The starting design was a 114-residue nanobody set against a mannose-specific lectin from the Amaryllidoideae. Structures and outcomes alike came from computation, not experiment.

Target: DNILYSGETLSPGEFLNNGRYVFIMQEDCNLVLYDVDKPIWATNTGGLDRRCHLSMQSDGNLVVYSPRNNPIWASNTGGENGNYVCVLQKDRNVVIYGTARWATGTNIH

Starting nanobody: QVQLVETGGGLVQPGGSLRLSCTASGFTFKDYENTWYRQAPGKQRELVAVITRREGRANYTDSVRGRFTISRDNTKNMVYLQMNSLKPEDTAVYYCNVLGDSSWGQGTQVTVSS

Backbone model:
């Protein structure tokens, strides 16, 4: 699964994956993008706390929180409330998307 | 130097089961996230399962969830992959490792065919 929807979290040890790529919320509170065995990108927050969770927020901010909900790291992309997705793409990029281009308008309550 | 040895592969019929084992020299598995990867012919090596270092929480890719179980025996310094309900698409060389380590063993071949 390669998408984290707004309102969802990655708990410690949970990950997004796309082929050889893994974006994982580690138990040591480091958030890391791996290409198989090679760390490509990280928040470099390992050891600052333990058992952090990653939240894709409805304000568009992607945040690593401590177990006490203190922010450890953020993408700093918060803004208007809306629907956002964090996507681990086939090109190895991790991207937050938020702007709807079209909808059927058929949503239910 | 880290050396990893995978065992337990073999030829099985669809629906069958295998238990893979992983031993290591040069480190202790409980100090790291432990992983199983697989590589099918002509495909890229991909993650299958992770078990966390402290709590031992298991996480899986969708293709194996409910069928495979990763576990660790800290007293023996071993990691396992129990594979149930095997399918032809599970055919691959399986590798154990710790997350982020670049040292790979030879792997163990799993072949699922009718």

Positions are numbered sequentially along each chain, not by an antibody scheme. The binder's framework did much of the work: L47 and T61 lay against the target's F15, while Y37, R45 and W104 gathered around its V36. From CDR3, L99 rested on the target's I24, Q26 and Y34. CDR2 met a charged patch made of the target's E27, D28, R50 and R51.

## Variant 1: positions 53, 54 and 101

Given R to S at position 53, R to Y at 54 and D to S at 101, the nanobody was expected to bind better than the start. S53 hydrogen-bonded to the target's E27, which arginine had only grazed. R54 had sat near the target's like-charged R50, whereas Y54 packed on its R51, plausibly relieving repulsion. All three mutations were carried forward.

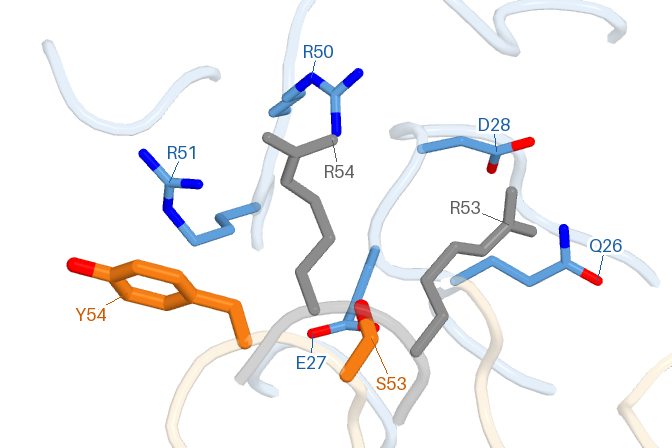
R54Y and R53S near the target's E27, R50 and R51, with old side chains gray, new ones orange and target residues blue. Here and below, any dashes link polar atoms that lie close in one sampled model; the description keeps to bonds found in a majority of the models.

## Variant 2: positions 50, 59 and 102

With V to L at position 50, N to R at 59 and S to K at 102, the binder was predicted to bind far worse than the best design so far. V50 had packed on the target's F15, but the longer leucine only brushed it. R59 moved a hydrogen bond from the target's G13 backbone to P12, and K102 found no steady partner.

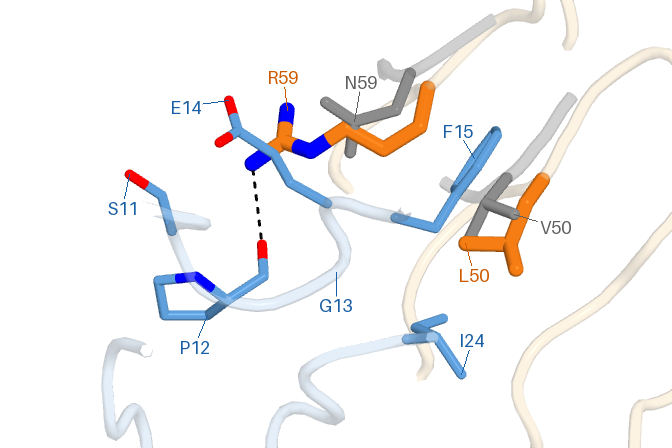
N59R and V50L beside the target's P12, G13 and F15.

## Variant 3: positions 33 and 52

The computed effect of E to K at position 33 and T to E at 52 was strongly negative for binding. Both original residues had touched the target's E27, and the variant had no reliable pose. Lysine might suit that acidic neighbor, but glutamate at 52 may have been repelled.

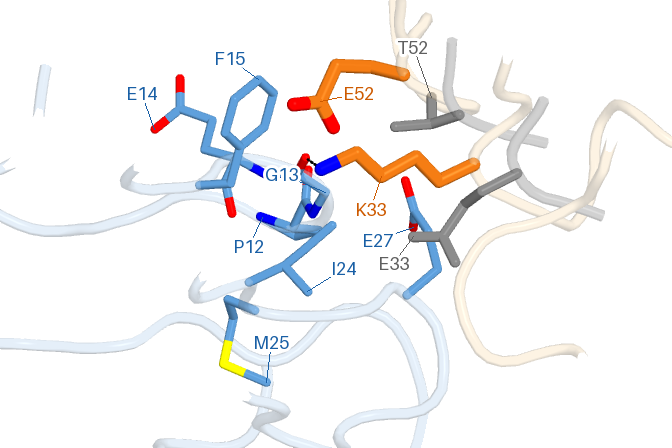
E33K and T52E near the target's E27.

## Variant 4: positions 53 and 54

When S to E at position 53 and Y to G at 54 were introduced, predicted binding declined sharply. E53 gained a salt bridge with the target's R50, but traded serine's hydrogen bonds to E27 for a like-charge encounter. Glycine, lacking a side chain, gave up tyrosine's packing on the target's R51.

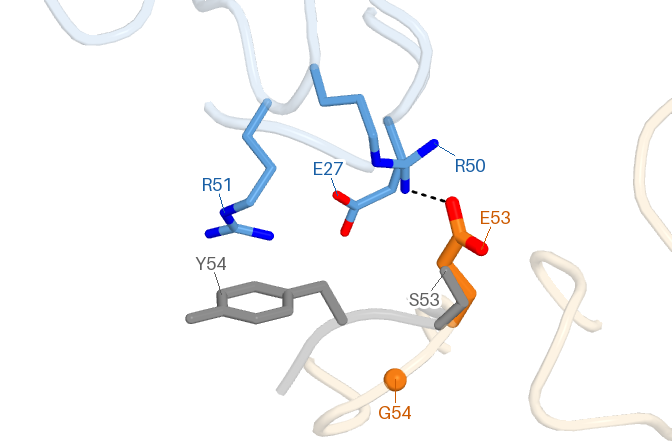
S53E and Y54G with the target's E27, R50 and R51.

## Variant 5: positions 32 and 33

Given Y to H at position 32 and E to D at 33, the variant was expected to surpass the best design so far. Neither residue at 32 made steady contact. The shorter D33 stopped packing and hydrogen-bonding with the target's E27, while the binder's Y54 now packed on E27 and R50. CDR2 may have gained room, though the contacts offered no clear explanation. Both mutations were kept.

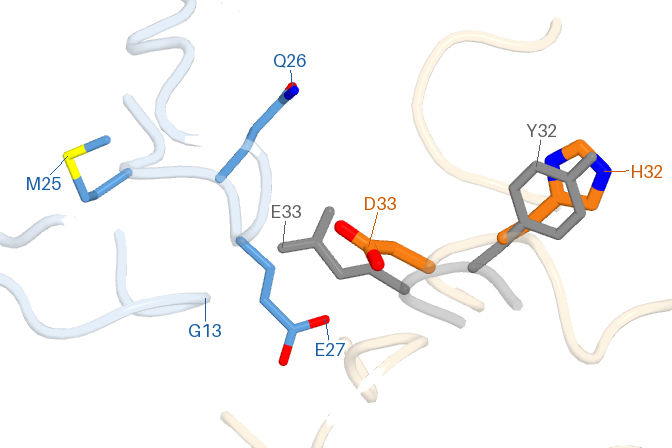
E33D and Y32H near the target's Q26 and E27.

## Variant 6: positions 55 and 100

With E to S at position 55 and G to K at 100, the binder was predicted to bind much less well. S55 hydrogen-bonded to the target's E27 but could not replace glutamate's salt bridge with R51, a likely cost. The binder's S53 also lost its hydrogen bonds, and K100 stayed peripheral.

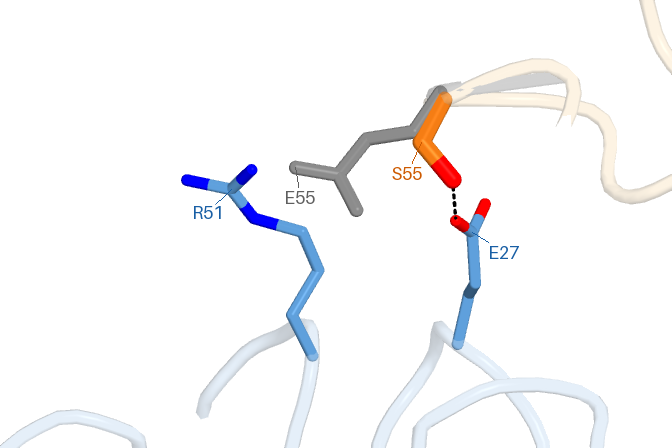
E55S between the target's E27 and R51.

## Variant 7: positions 52, 55 and 101

T to K at position 52, E to Q at 55 and S to K at 101 together had a large negative effect on computed binding. No trustworthy pose emerged. Glutamine lacks the charge that paired with the target's R51, and lysine may have been too long for threonine's place against E27.

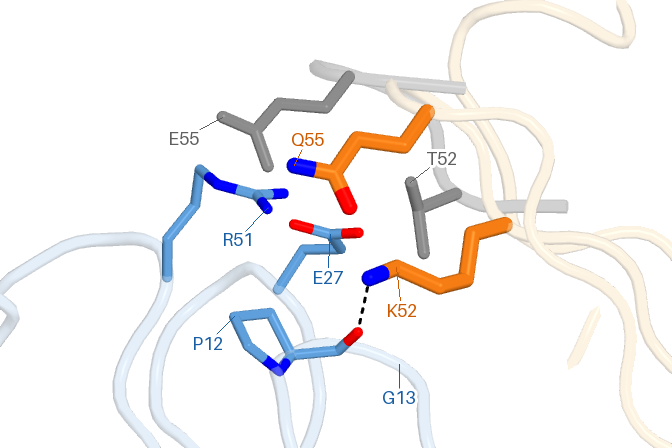
T52K and E55Q near the target's E27 and R51.

## Variant 8: positions 54 and 100

When Y to N at position 54 and G to D at 100 went in, modelled binding fell steeply, leaving the pose uncertain. Asparagine probably could not replace the ring that had lain against the target's E27 and R50, and D100 added an acid near its D37.

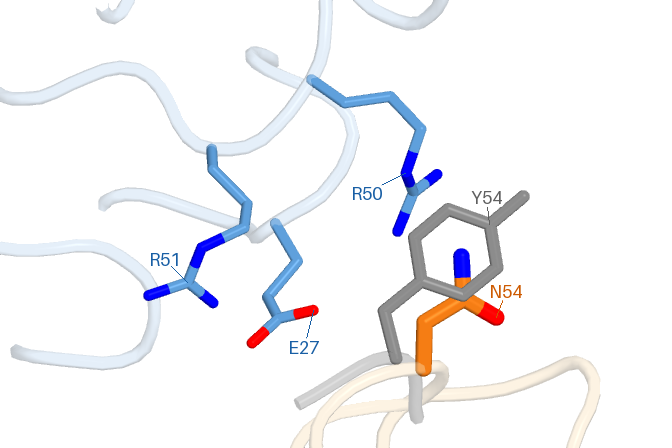
Y54N with the target's E27, R50 and R51.

## Variant 9: positions 33, 54 and 100

Given D to S at position 33, Y to F at 54 and G to E at 100, predicted binding fell far short of the best design so far. S33 hydrogen-bonded to the target's E27 and E100 to its Q26, but E100 also approached the acidic D28. F54 lost tyrosine's packing, and the binder's E55 stopped packing on R51. The new hydrogen bonds apparently could not compensate.

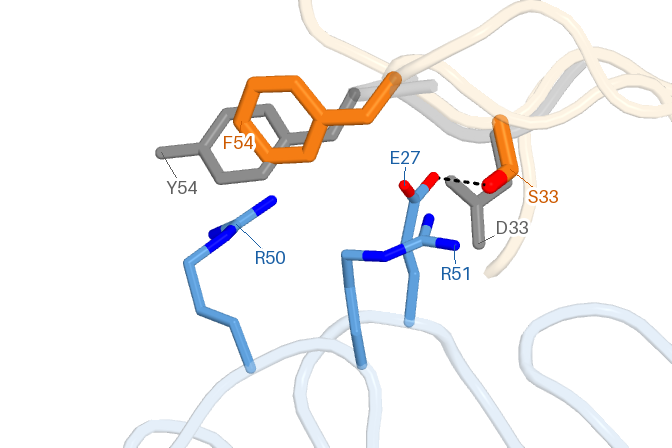
Y54F and D33S near the target's E27, R50 and R51.

## Variant 10: positions 52 and 54

With T to S at position 52 and Y to S at 54, the binder was expected to bind far worse. S54 hydrogen-bonded to the target's E27, but the binder's S52 and S53 no longer did, and the ring's packing on R50 vanished. Small side chains seemed to support this loop poorly.

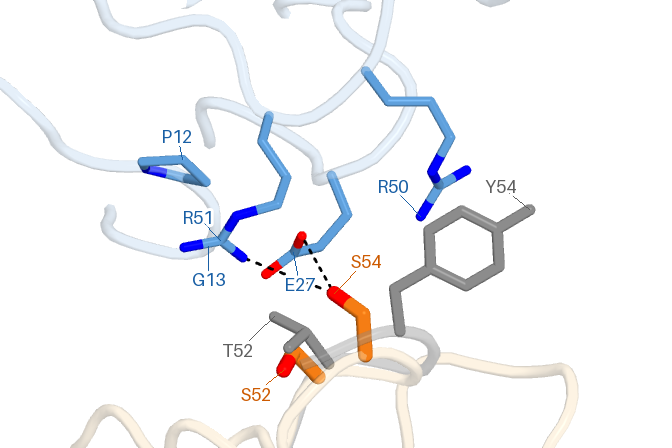
Y54S and T52S beside the target's E27 and R50.

## Variant 11: positions 57 and 100

The computed outcome of R to H at position 57 and G to A at 100 was a major loss of binding, with no dependable pose. R57 had packed on the target's P12, while G100 had only skirted its Y34 and D37. Those modest contacts did not explain the drop.

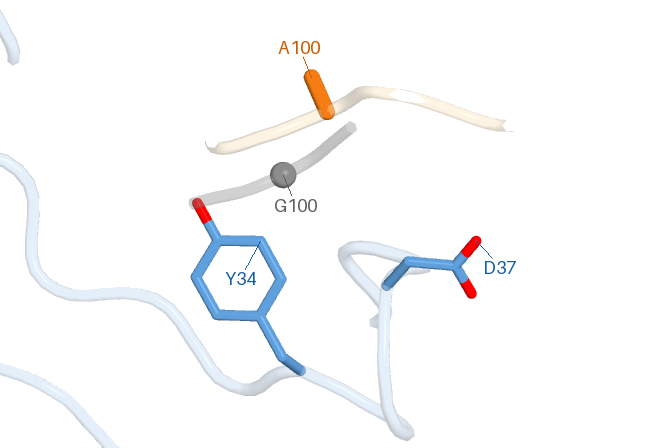
G100A near the target's Y34 and D37, with the variant laid onto the earlier design's pose.

## Variant 12: positions 99 and 101

When L to M at position 99 and S to P at 101 were introduced, predicted binding dropped heavily. Methionine kept the target's Y34 but lost I24 and Q26, suggesting that branched leucine fitted better. Proline made no steady contact and may have reshaped CDR3, where S102 now hydrogen-bonded to the target's D37.

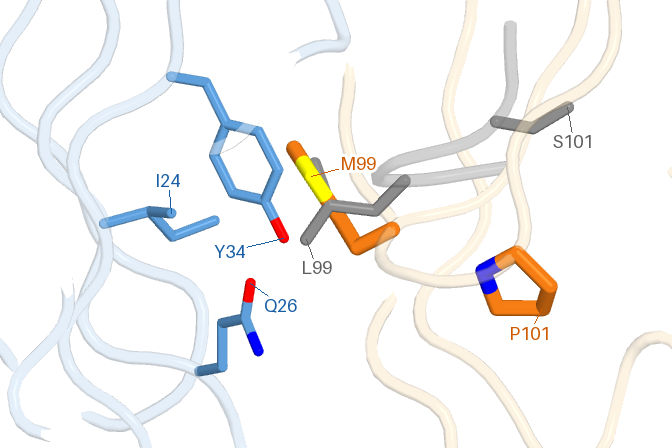
L99M and S101P with the target's I24, Q26 and Y34.

## Variant 13: positions 55 and 102

Given E to D at position 55 and S to E at 102, the variant was expected to bind far more weakly, and its pose was unresolved. Aspartate kept the charge but perhaps lacked the reach to the target's R51. E102 also put an acid near the target's D37.

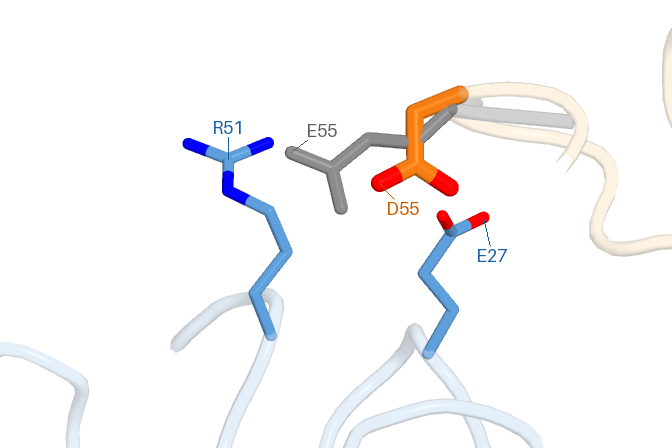
E55D near the target's E27 and R51, with the variant laid onto the earlier design's pose.

## Variant 14: positions 53 and 54

With S to R at position 53 and Y to W at 54, the binder was predicted to bind better. The restored arginine gave up serine's side-chain hydrogen bond to the target's E27 but formed a salt bridge with D28, which it had lacked at the start. Tryptophan's broader ring covered D28 as well as E27 and R50. The two may have cooperated, and both were carried forward.

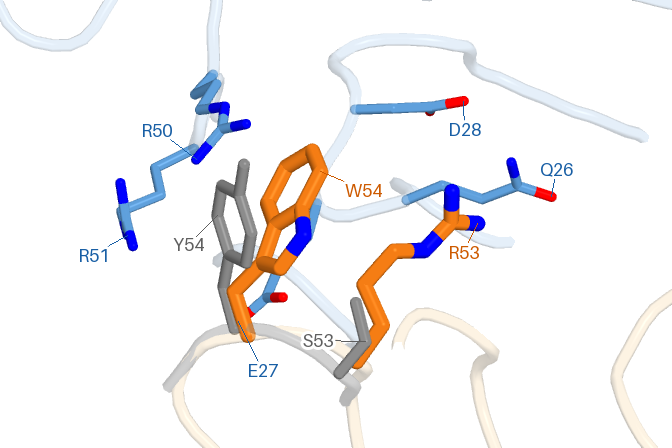
Y54W and S53R with the target's E27, D28 and R50.

## Variant 15: positions 53, 99 and 100

R to M at position 53, L to F at 99 and G to F at 100 were strongly unfavorable for computed binding. Methionine lost the salt bridge to the target's D28, and F99 lost its Q26. F100 gained packing on the target's Y34 and P39, but the extra bulk may have disturbed the framework, since the binder's R45 and W104 both lost contacts.

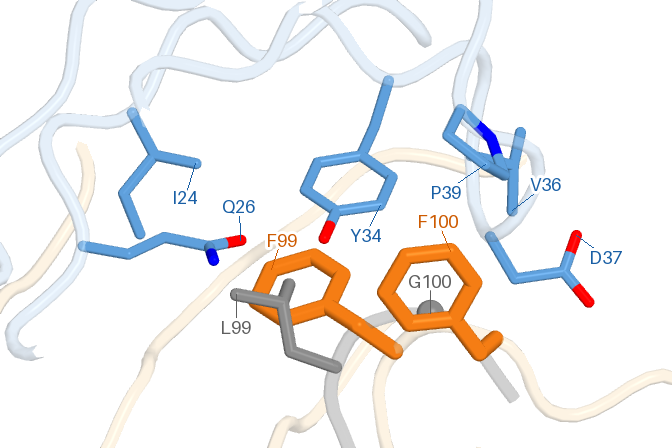
L99F and G100F near the target's I24, Y34 and P39.

## Variant 16: positions 52 and 102

When T to S at position 52 and S to E at 102 were introduced, predicted binding declined greatly. S52 kept threonine's contacts with the target's E27, yet the binder's R53 and W54 lost their backbone hydrogen bonds to it. Threonine's methyl group may have steadied the loop, though E102, near the target's D37, could share the blame.

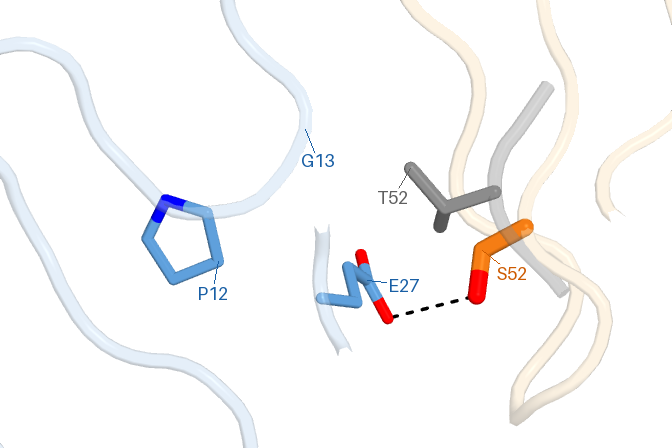
T52S beside the target's E27.

## Variant 17: positions 53, 99 and 101

Given R to E at position 53, L to Y at 99 and S to K at 101, expected binding fell far below that of the best design so far. Reversing the charge at 53 removed the salt bridge to the target's D28. Y99 reached the target's D37 but abandoned I24 and Q26, and K101 hardly engaged.

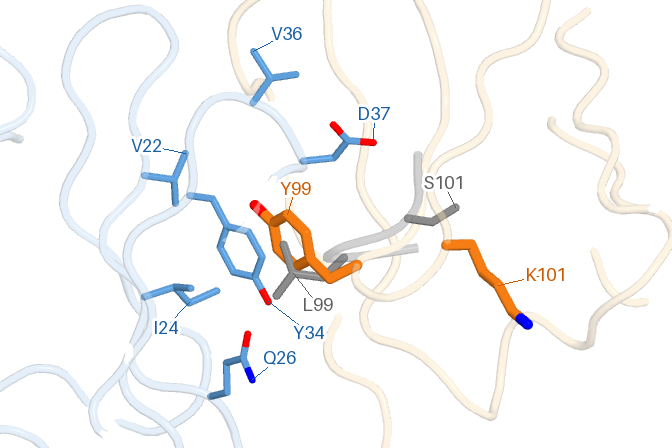
L99Y and S101K near the target's I24, Y34 and D37.

## Variant 18: positions 53 and 102

With R to S at position 53 and S to T at 102, the binder was predicted to bind worse. T102 gained packing on the target's D37, but S53 lost the D28 salt bridge and, unlike in variant 1, only brushed E27. What position 53 offered seemed to depend on its neighbors.

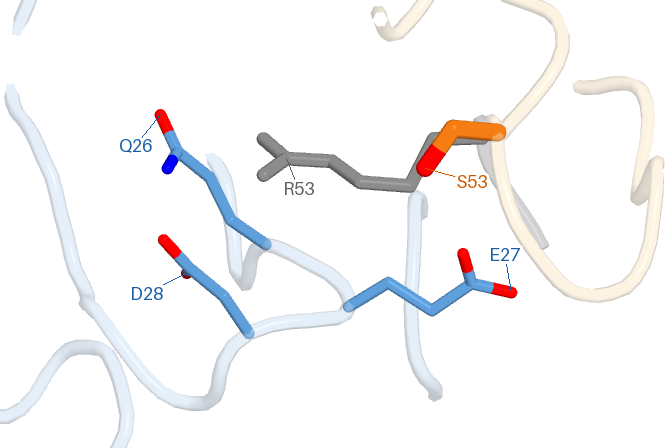
R53S near the target's E27 and D28.

## Variant 19: positions 50, 101 and 102

The computed effect of V to W at position 50, S to D at 101 and S to V at 102 was heavily negative for binding, and no credible pose was found. Tryptophan probably overfilled valine's space against the target's F15. Both serines had only skimmed its D37.

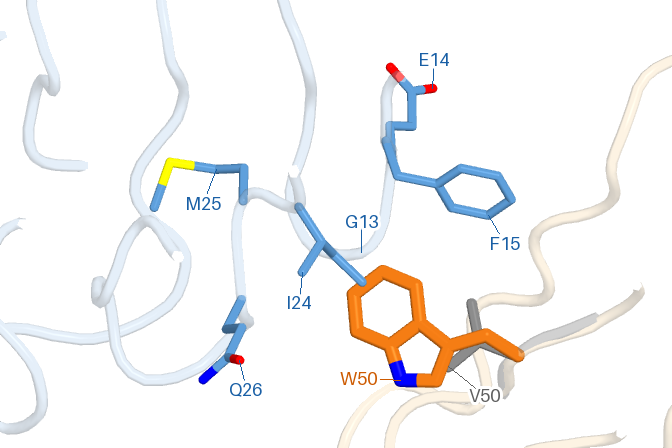
V50W near the target's F15 and I24, with the variant laid onto the earlier design's pose.

## What this target wants

The best design overall was variant 14, with a confidently modelled interface and far better predicted binding than the start. It carried Y to H at position 32, E to D at 33, R to W at 54 and D to S at 101.

Final nanobody: QVQLVETGGGLVQPGGSLRLSCTASGFTFKDHDNTWYRQAPGKQRELVAVITRWEGRANYTDSVRGRFTISRDNTKNMVYLQMNSLKPEDTAVYYCNVLGSSSWGQGTQVTVSS

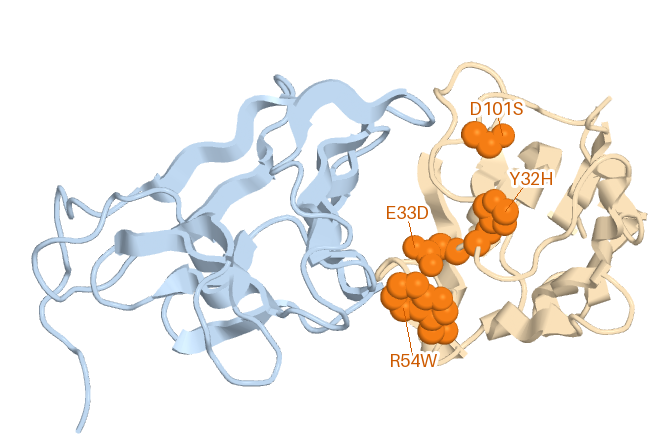
The whole final complex, with the target pale blue, the binder pale orange and side chains that differ from the start as orange spheres.

Mutations always came in groups, so individual preferences remain inferences. In CDR2, the predictions favored threonine at 52 against the target's E27, arginine at 53 for its D28, a broad aromatic at 54 reaching its R50, and full-length glutamate at 55 for its R51. They favored compact valine at 50 against the target's F15 and leucine at 99 across its I24, Q26 and Y34. The binder's Y37, L47, T61 and W104 anchored the framework but were never varied.

The predictions argued against shrinking 54, placing acids at 53, adding bulk at 50 or 99, and replacing glycine at 100. Above all, they favored preserving CDR2's hydrogen bonds and packing around the target's E27 over picking up scattered contacts elsewhere.